# An antibody Fv against an acyl carrier protein

The target was an acyl carrier protein from Alphaproteobacteria, a member of a family that holds growing acyl chains during biosynthesis. The site was a largely helical, hydrophobic surface bordered by acidic residues. All structures and binding outcomes described here were computed rather than measured.

Target sequence: MNSALLNVILTAIRNALSEVTERPVAALSLDMKLDRDFDLDSFMFVQFLLSLEDKVENLRFDPLALGEADFNVIGNLATYISSQALAKAP

Starting antibody: VH: EVQLQESGTELVKPGASVKISCKASGYTFTGASMHWVKQRPEQGLEWIGYIKPSSGKTKYNEKFKVKATLTADQSSSTAYMQLNSLTSEDSAVYFCKRSHYINIGEDYWGQGTTLTVSS VL: DIELTQSPSSLSASLGGKVTITCKASQDIKIFVGWYQHKPGKGPRLLIHYAYVLAPGIPSRFRGSGSGRDYSFSISNLEGGDIATYYCLQATRPYTFGGGTKLEIK

Here is the predicted structure of the unmutated complex.
Amino acid sequence: MNSALLNVILTAIRNALSEVTERPVAALSLDMKLDRDFDLDSFMFVQFLLSLEDKVENLRFDPLALGEADFNVIGNLATYISSQALAKAP
Amino acid sequence: EVQLQESGTELVKPGASVKISCKASGYTFTGASMHWVKQRPEQGLEWIGYIKPSSGKTKYNEKFKVKATLTADQSSSTAYMQLNSLTSEDSAVYFCKRSHYINIGEDYWGQGTTLTVSS
Amino acid sequence: DIELTQSPSSLSASLGGKVTITCKASQDIKIFVGWYQHKPGKGPRLLIHYAYVLAPGIPSRFRGSGSGRDYSFSISNLEGGDIATYYCLQATRPYTFGGGTKLEIK
């Protein structure tokens, strides 16, 4: 994942986190965890995913990925978003 | 191992208030939000709101914003819901519900509190 | 708010049989659908999350399917322990639930 794309994705993640938590969100690191570092629970996580789908063009979360991937870790989430955005952007 | 124990059945008169409790065990109480859900046969299940015990932050379904007040007591690991100005429309079963994990979340519910508002 | 129309309101089926319950949303809910089993005197039990994904410990005879606004839930090889009321839930803001389906097995 190139650094320009990563910056766009992390900005979308920051904005979605700020929206869901109703707080400003500082710079992210890839090892941060949604539950530990932002106090998200299962309900807030769904709201966060929906916010990301609104902020990232062509992003749709796959149920199988949600069941298997550890999207609590921001780096894993960023990788998934990158793969979905690139795959759908001809 | 996770358990949510709700207060018992309540019979109350119209216009009164009631406070329903939900005692949590088997997890760190401040590590998850507590949600409340209303069940009526013809209305189905309705989400009332949540409280984050760590901060006391709440969010309500607009329909319930005046009717319900959510609080939590960290020292007793207990969440509370107060319902005000009771009417027959408030007769229902009320559940507390914990959400903790992000991927496939652990989903735990209390046994329900039956509230009957009778004239 | 998003309305969920759950059908049918009640079902009767035989042991070993199969039933299907549907849930239609008033707008696209993008896989954020859960299916719950509720028995009197107990809290609801999550069976399926993200429309298709079995909750921990739930056997594969429970299945979910659908997309967009139209979702289905089925139980195969019905057992006596499946006597319950079943609800769909959409997990967007605010949460909304289907009206429920009472299942009897005889």
């Amino acid at each position: 994942m190139n650094s320009a794309l990563l910056n766009v994705i992390l900005t979308a993640i920051r904005n979605a986190l700020s929206e869901v938590t109703e707080r400003p969100v500082a710079a992210l690191s890839l090892d941060m965890k949604l539950d530990r570092d932002f106090d998200l629970d299962s309900f807030m996580f769904v709201q966060f995913l929906l916010s990301l789908e609104d902020k990232v063009e062509n992003l749709r979360f796959d149920p199988l990925a949600l069941g298997e991937a550890d999207f609590n870790v921001i780096g894993n989430l960023a990788t998934y978003i990158s793969s979905q955005a690139l795959a759908k952007a001809p | 191992e996770v358990q949510l124990q709700e207060s018992g059945t309540e019979l109350v008169k119209p216009g009164a208030s009631v406070k329903i409790s939900c005692k949590a065990s088997g997890y760190t109480f401040t590590g998850a939000s507590m949600h409340w859900v209303k069940q009526r046969p013809e209305q189905g299940l309705e989400w009332i709101g949540y409280i984050k015990p760590s901060s006391g932050k709440t969010k309500y379904n607009e329909k319930f914003k005046v009717k319900a007040t959510l609080t939590a007591d960290q020292s007793s690991s207990t969440a509370y819901m107060q319902l005000n100005s009771l009417t027959s429309e408030d007769s229902a079963v009320y559940f507390c519900k914990r959400s903790h994990y992000i991927n496939i979340g652990e989903d735990y519910w209390g046994q329900g509190t039956t509230l009957t508002v009778s004239s | 708010d998003i309305e969920l129309t759950q059908s049918p309101s009640s079902l009767s089926a035989s042991l070993g049989g199969k039933v299907t319950i549907t849930c239609k949303a008033s707008q696209d809910i993008k896989i954020f659908v859960g299916w719950y089993q509720h028995k009197p005197g107990k809290g609801p039990r999550l069976l399926i999350h993200y429309a298709y994904v079995l909750a921990p410990g739930i056997p594969s005879r429970f299945r979910g399917s659908g997309s967009g606004r139209d979702y289905s839930f089925s139980i195969s090889n019905l057992e006596g322990g499946d006597i319950a009321t079943y609800y769909c839930l959409q997990a967007t803001r605010p949460y909304t639930f289907g009206g429920g389906t009472k299942l009897e097995i005889k």

Numbering is sequential along each chain. Residues marked heavy or light belong to the antibody, and all others to the target. Initially, the heavy chain lay over Asp39, Asp41, Phe43 and Phe45, and the light chain over Val46, Leu49, Leu50 and Pro63. Each variant was made from, and compared with, the best design so far, called the baseline.

1. Heavy Tyr101Gly/light Pro94Gly altered both CDR3 loops. The tyrosine had grazed Ser42, and the proline had no steady target contact. Placed in the starting design, the pair shifted predicted binding strongly upward and became the baseline. Heavy Gly101 formed a backbone-to-backbone hydrogen bond with Ser42, and light Gly94 brushed Phe43. The loops may have settled closer without the rings, though neither mutation was tested alone.

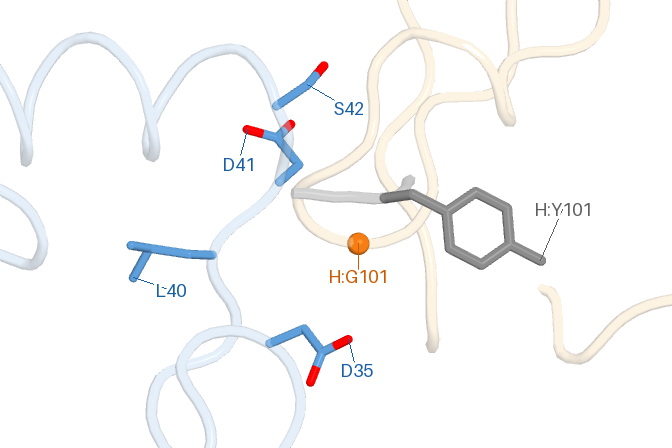
Heavy Tyr101Gly near Asp41 and Ser42, with the old side chain gray, the new one orange and target residues blue. Here and below, any dashes link polar atoms that lie close in one sampled model; the text goes by what most predictions agree on, which may be fewer bonds.

2. Light Val53Ile/Tyr95Phe changed a CDR-L2 valine resting on Pro63 and Gly67 and a CDR-L3 tyrosine resting on Phe43. Applying the pair lowered predicted binding. Both replacements kept their partners, but heavy Trp47 lost Phe43 and light Tyr50 lost Pro63, despite gains elsewhere. Even conservative changes may have disturbed neighboring packing.

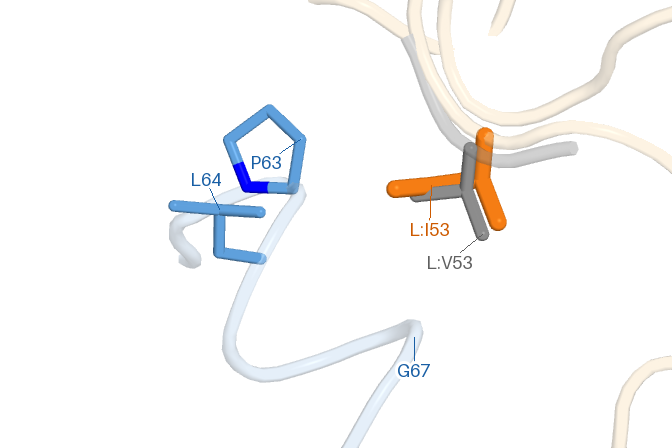
Light Val53Ile near Pro63, Leu64 and Gly67.

3. Heavy Gly101Arg/light Ile31Val replaced the glycine bonded to Ser42 and a CDR-L1 isoleucine lying against Pro63. Computed binding after these mutations was reduced. The valine still reached Pro63, but the arginine only skimmed Ser42, and heavy Lys57 lost its salt bridge with Glu22. Losing these bonds plausibly contributed.

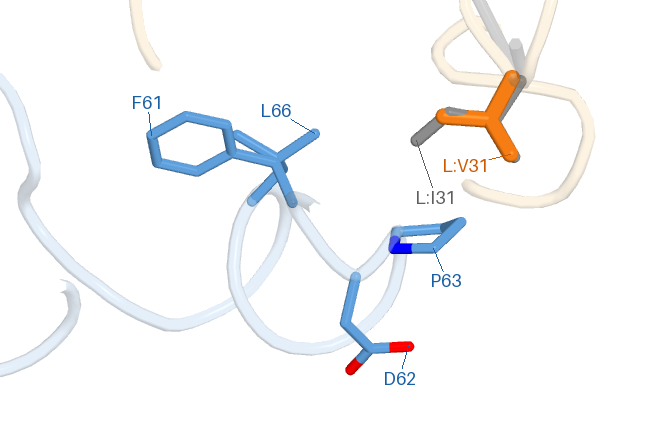
Light Ile31Val near Phe61, Pro63 and Leu66.

4. Light Phe32Pro replaced the CDR-L1 ring that covered Val46, Leu49 and Leu50. The variant was predicted to perform far worse than the baseline. The antibody adopted a different pose, with proline reaching only Val46. The aromatic ring had probably anchored the light chain on this hydrophobic patch.

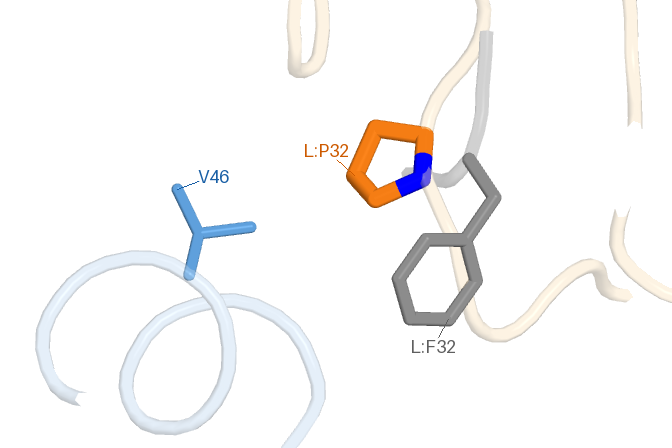
Light Phe32Pro near Val46, with the old antibody laid onto the new pose.

5. Light Ala91Trp enlarged a CDR-L3 residue touching Val46. Placed in the baseline, it shifted modelled binding sharply downward. Tryptophan still met Val46, but heavy His35, Trp47 and Tyr50 all lost Phe43. Its bulk apparently disrupted the cradle around that target ring.

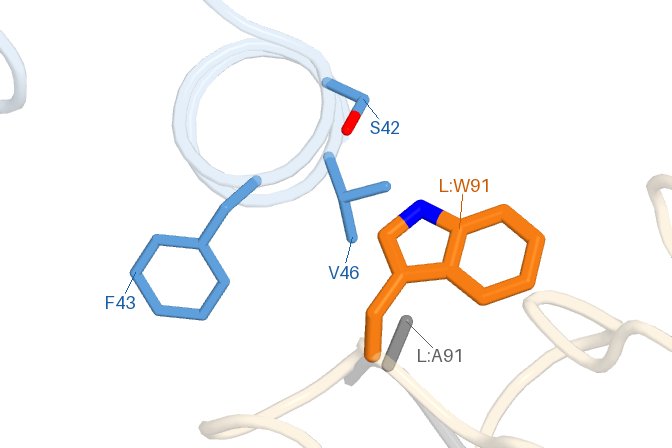
Light Ala91Trp near Ser42, Phe43 and Val46.

6. Heavy Tyr50Arg replaced a CDR-H2 ring in the Phe43 cradle. With this mutation, expected binding stayed flat, and the baseline was retained. Arginine formed a salt bridge with Asp41, but its position no longer contacted Phe43. Heavy His35 also lost Phe43, and heavy Lys57 lost Glu22. The gain and losses seemed to cancel.

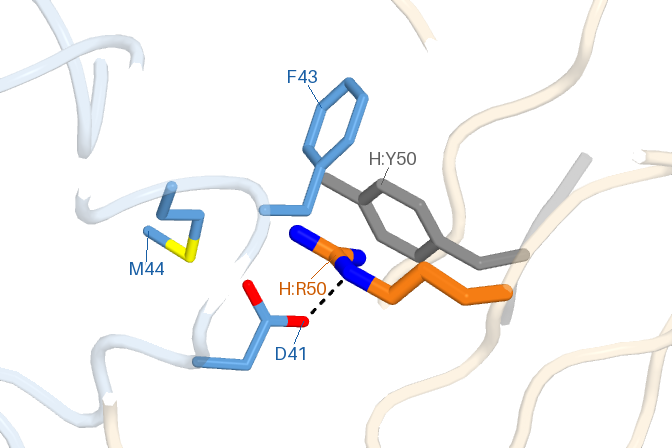
Heavy Tyr50Arg near Asp41, Phe43 and Met44.

7. Heavy Ser99Gly/Gly101Ala changed two CDR-H3 residues hydrogen-bonded to Ser42; the serine also lay against Asp41. Predicted binding afterward was reduced. Neither replacement held a steady target contact, and heavy His35 left Phe43. Losing the bonds to Ser42 was a likely cost, although the mutations' shares could not be separated.

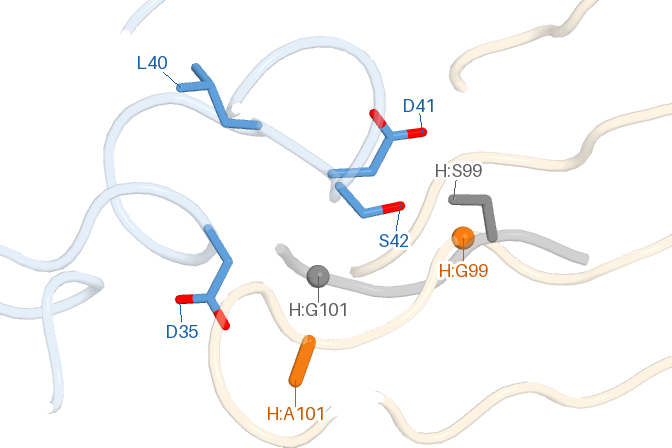
Heavy Ser99Gly/Gly101Ala near Asp41 and Ser42.

8. Light Phe32Leu/Tyr50Thr removed the ring covering Val46, Leu49 and Leu50 and a CDR-L2 ring lying on Pro63 and Leu66. The variant performed far below the baseline in the predictions. No reliable pose emerged, so new contacts could not be assigned. The smaller side chains may have left too much hydrophobic surface uncovered.

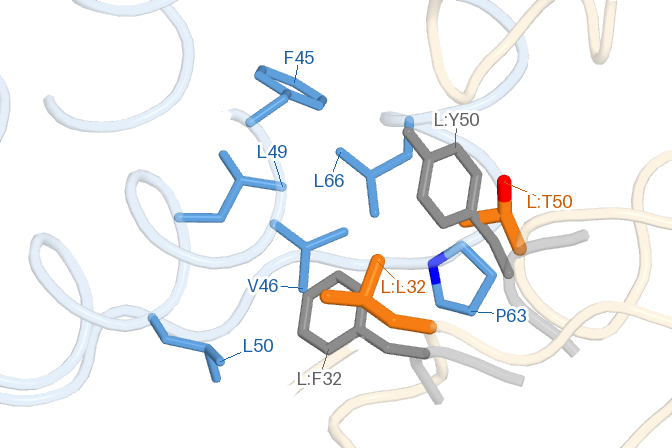
Light Phe32Leu/Tyr50Thr near Val46, Leu49, Leu50, Pro63 and Leu66, with the variant laid onto the earlier pose.

9. Heavy Ser33Asp/light Phe32Lys replaced a CDR-H1 serine hydrogen-bonded to Asp41 and the ring over Val46, Leu49 and Leu50. Introduced into the baseline, the pair greatly weakened predicted binding. The complex had no dependable arrangement. An acid facing Asp41 or a charge on the hydrophobic patch could each have been responsible.

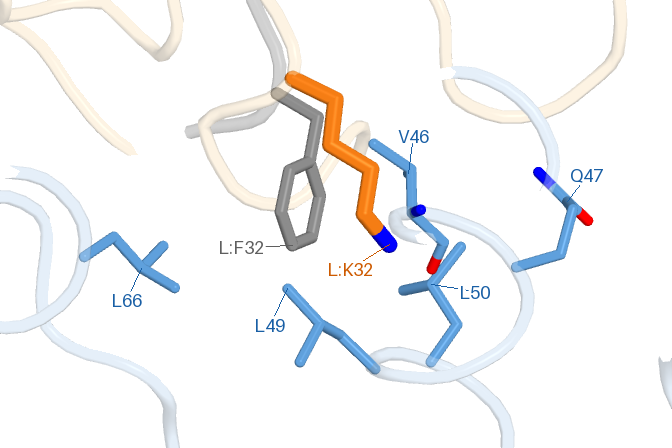
Light Phe32Lys near Val46, Leu49 and Leu50, with the variant laid onto the earlier pose.

10. Heavy Lys52Arg/light Ile31Tyr changed the isoleucine on Pro63 and a CDR-H2 lysine that touched Met44 and held Asp39 by a salt bridge and a backbone hydrogen bond. When both were applied, computed binding fell. The tyrosine kept Pro63 and hydrogen-bonded to Glu53 and the Phe61 backbone. The arginine, however, lost Asp39 and approached the like-charged Arg23, while bonding around Ser42 rearranged. The poorer electrostatics may have outweighed the tyrosine's gains.

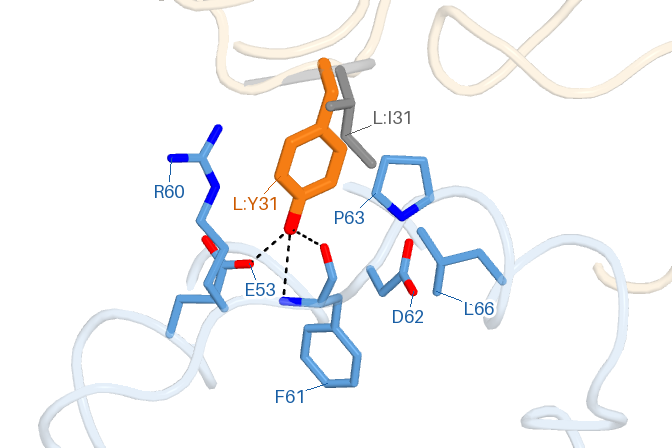
Light Ile31Tyr near Glu53, Phe61 and Pro63.

11. Heavy Ser33Lys/Ile102Arg replaced the serine bonded to Asp41 and a CDR-H3 isoleucine nestled against Leu40, Phe45 and Asn72. Modelled binding after these changes was greatly reduced. The pose was too uncertain to interpret. Despite the acids nearby, lysine may have been too long, or arginine too polar for a mostly hydrophobic niche.

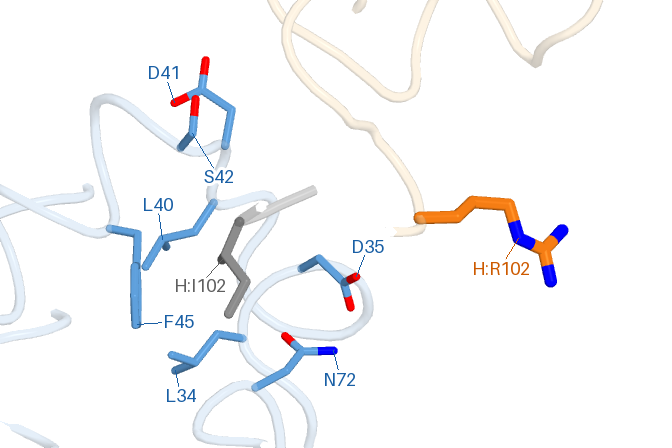
Heavy Ile102Arg near Leu40, Phe45 and Asn72, with the variant laid onto the earlier pose.

12. Light Thr92Val changed a CDR-L3 residue that touched Leu50 and made a backbone hydrogen bond with Gln47. The variant was predicted to outperform the baseline and replaced it. Valine kept both interactions, although heavy Ile102 lost Leu40. Exchanging a hydroxyl for a methyl group probably suited the nonpolar Leu50 while preserving the side chain's shape.

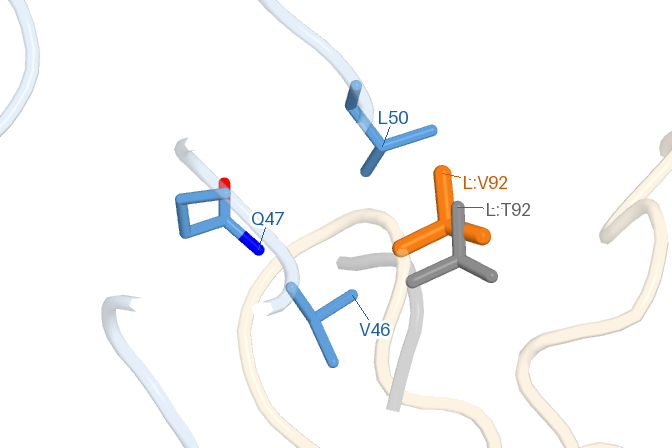
Light Thr92Val near Val46, Gln47 and Leu50.

13. Heavy Ile102Val/light Phe32Tyr altered the residue against Phe45 and Asn72 and the ring over Val46, Leu49 and Leu50. Placed in the baseline, the pair raised predicted binding and was carried forward. Both replacements kept their partners, the tyrosine added packing and a hydrogen bond with Glu53, and light Ile31 gained Phe61. The hydroxyl appeared to reach the patch's polar rim without displacing the ring.

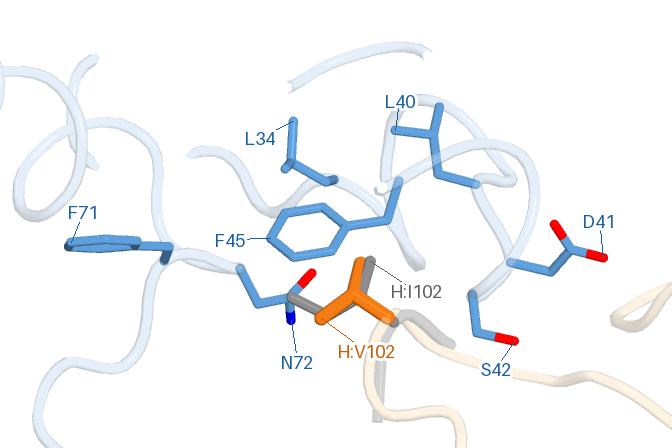
Heavy Ile102Val near Leu40, Phe45 and Asn72.

14. Heavy Gly101Leu added a side chain where the backbone bonded to Ser42. With it, expected binding held level, and glycine was retained. Leucine lost that bond but lay against Leu34, Asp35, Leu40, Asp41, Phe45 and Asn72. Heavy Val102 lost Phe45, and heavy Asp107 lost its hydrogen bond to Ser42. New packing evidently compensated, so glycine was not essential.

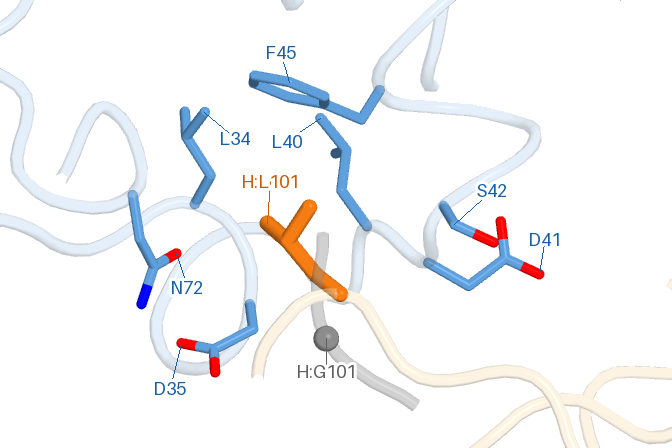
Heavy Gly101Leu near Leu34, Leu40, Ser42 and Phe45.

15. Heavy Val102Ile restored the original residue where valine touched Phe45 and Asn72. Computed binding was essentially unchanged, and valine stayed. Isoleucine met the same partners. Either branched side chain seemed adequate, pointing to light Phe32Tyr as the source of the gain in variant 13.

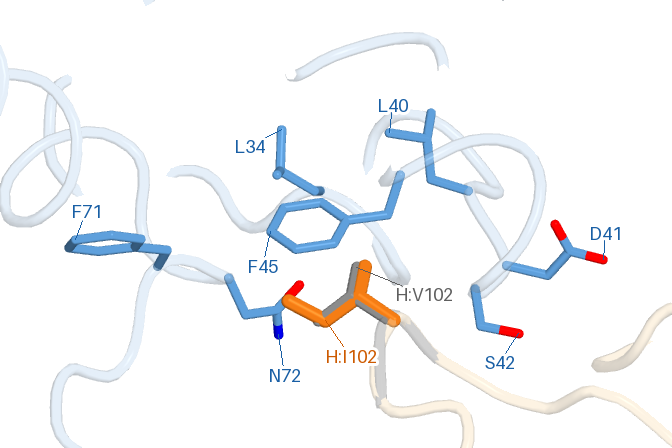
Heavy Val102Ile near Leu40, Phe45 and Asn72.

16. Heavy Val102Tyr/light Tyr32Trp enlarged the valine on Phe45 and Asn72 and the tyrosine spanning the hydrophobic patch and Glu53. The variant fared far worse than the baseline in predicted binding. Heavy Tyr102 kept its partners and hydrogen-bonded to Asp70. Light Trp32 still covered the patch and reached Phe61 and Leu66, but lost Glu53, while light Ile31 lost Phe61. Crowding at either position may have contributed, since the contacts alone did not explain so large a fall.

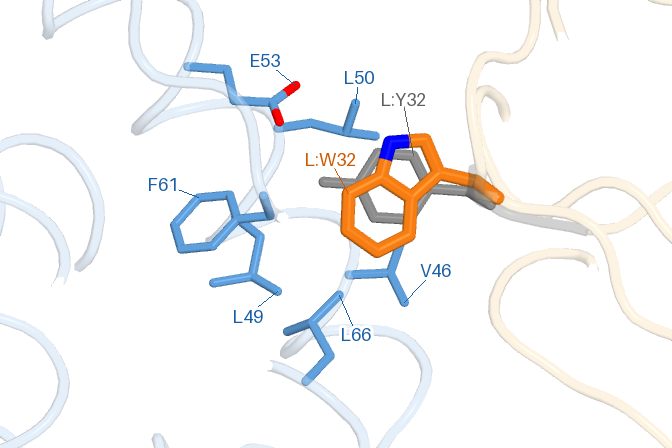
Light Tyr32Trp near Val46, Leu49, Leu50, Glu53 and Phe61.

17. Heavy Ser99Val/light Ile31His replaced the serine hydrogen-bonded to Asp41 and Ser42 and the isoleucine on Phe61 and Pro63. Introduced into the baseline, the pair shifted modelled binding downward. Histidine kept Pro63 and bonded to the Phe61 backbone. Valine touched Asp41 without hydrogen bonding, and heavy Asp107 lost Ser42. The weakened polar network was a plausible cause.

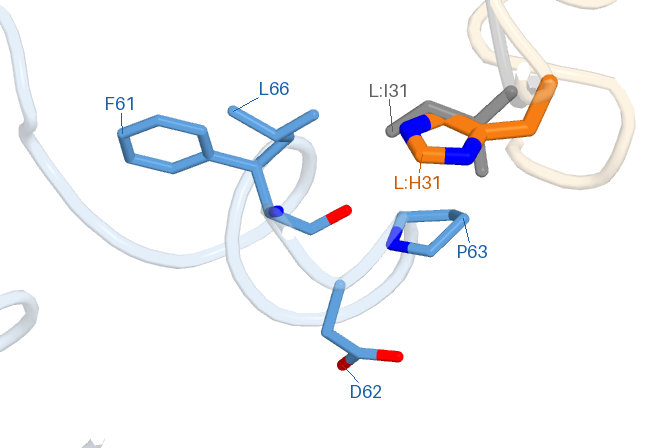
Light Ile31His near Phe61, Pro63 and Leu66.

18. Heavy Ser99Asn/light Tyr50Leu changed the same serine and the ring on Pro63 and Leu66. On applying the pair, predicted binding went down. Leucine kept both partners. Asparagine bonded to Ser42 but no longer to Asp41, heavy Asp107 lost Ser42, and heavy Ile104 moved from Ser42 to Phe45 and Val46. Asparagine may have fitted the network less well, though a cost from leucine could not be excluded.

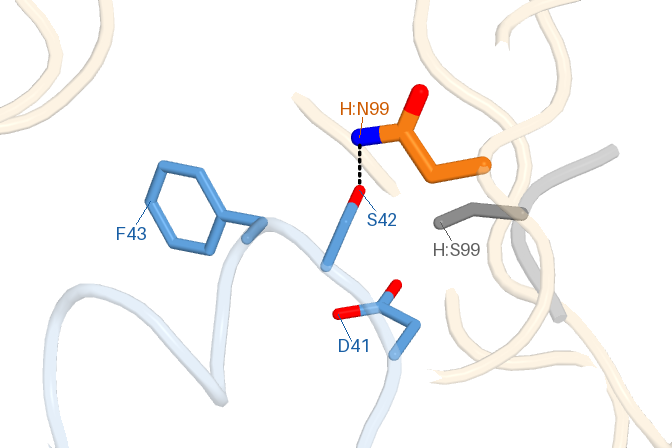
Heavy Ser99Asn near Asp41, Ser42 and Phe43.

The best design overall was variant 13, carrying heavy Tyr101Gly/Ile102Val and light Phe32Tyr/Thr92Val/Pro94Gly. Its interface was modelled with confidence, and its predicted binding far exceeded that of the starting antibody.

Final antibody: VH: EVQLQESGTELVKPGASVKISCKASGYTFTGASMHWVKQRPEQGLEWIGYIKPSSGKTKYNEKFKVKATLTADQSSSTAYMQLNSLTSEDSAVYFCKRSHGVNIGEDYWGQGTTLTVSS VL: DIELTQSPSSLSASLGGKVTITCKASQDIKIYVGWYQHKPGKGPRLLIHYAYVLAPGIPSRFRGSGSGRDYSFSISNLEGGDIATYYCLQAVRGYTFGGGTKLEIK

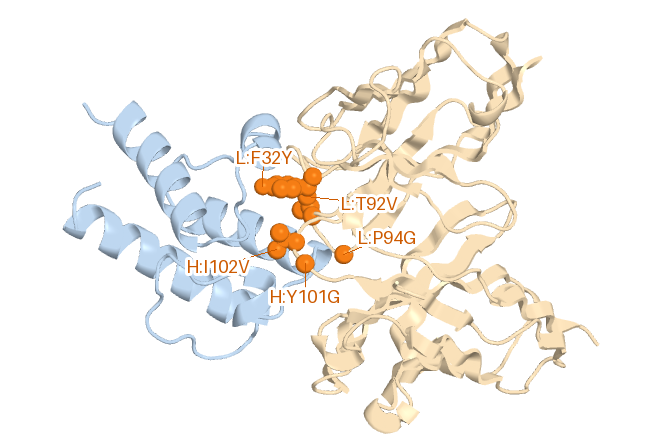
The final complex, with the target pale blue, the antibody pale orange and side chains that differ from the start as orange spheres.

On the light chain, the predictions favored tyrosine at position 32, covering Val46, Leu49 and Leu50 while bonding to Glu53. Beside it, they favored a small residue at light 91 and nonpolar valine at light 92. Light Ile31 and Tyr50 remained against Pro63, although their replacements were tested only in pairs.

On the heavy chain, the favored designs cradled Phe43 with heavy His35, Trp47 and Tyr50, assisted by light Tyr95. They met Asp41 and Ser42 with small hydrogen-bonding serines at heavy 33 and 99, and paired heavy Lys52 and Lys57 with Asp39 and Glu22. Glycine or leucine served at heavy 101, and valine or isoleucine at heavy 102. The predictions argued against bulk that disturbed the Phe43 cradle and against losing the aromatic ring at light 32. Less conclusively, they disfavored charges on the hydrophobic patches and changes that thinned the hydrogen bonding around Ser42 without compensation.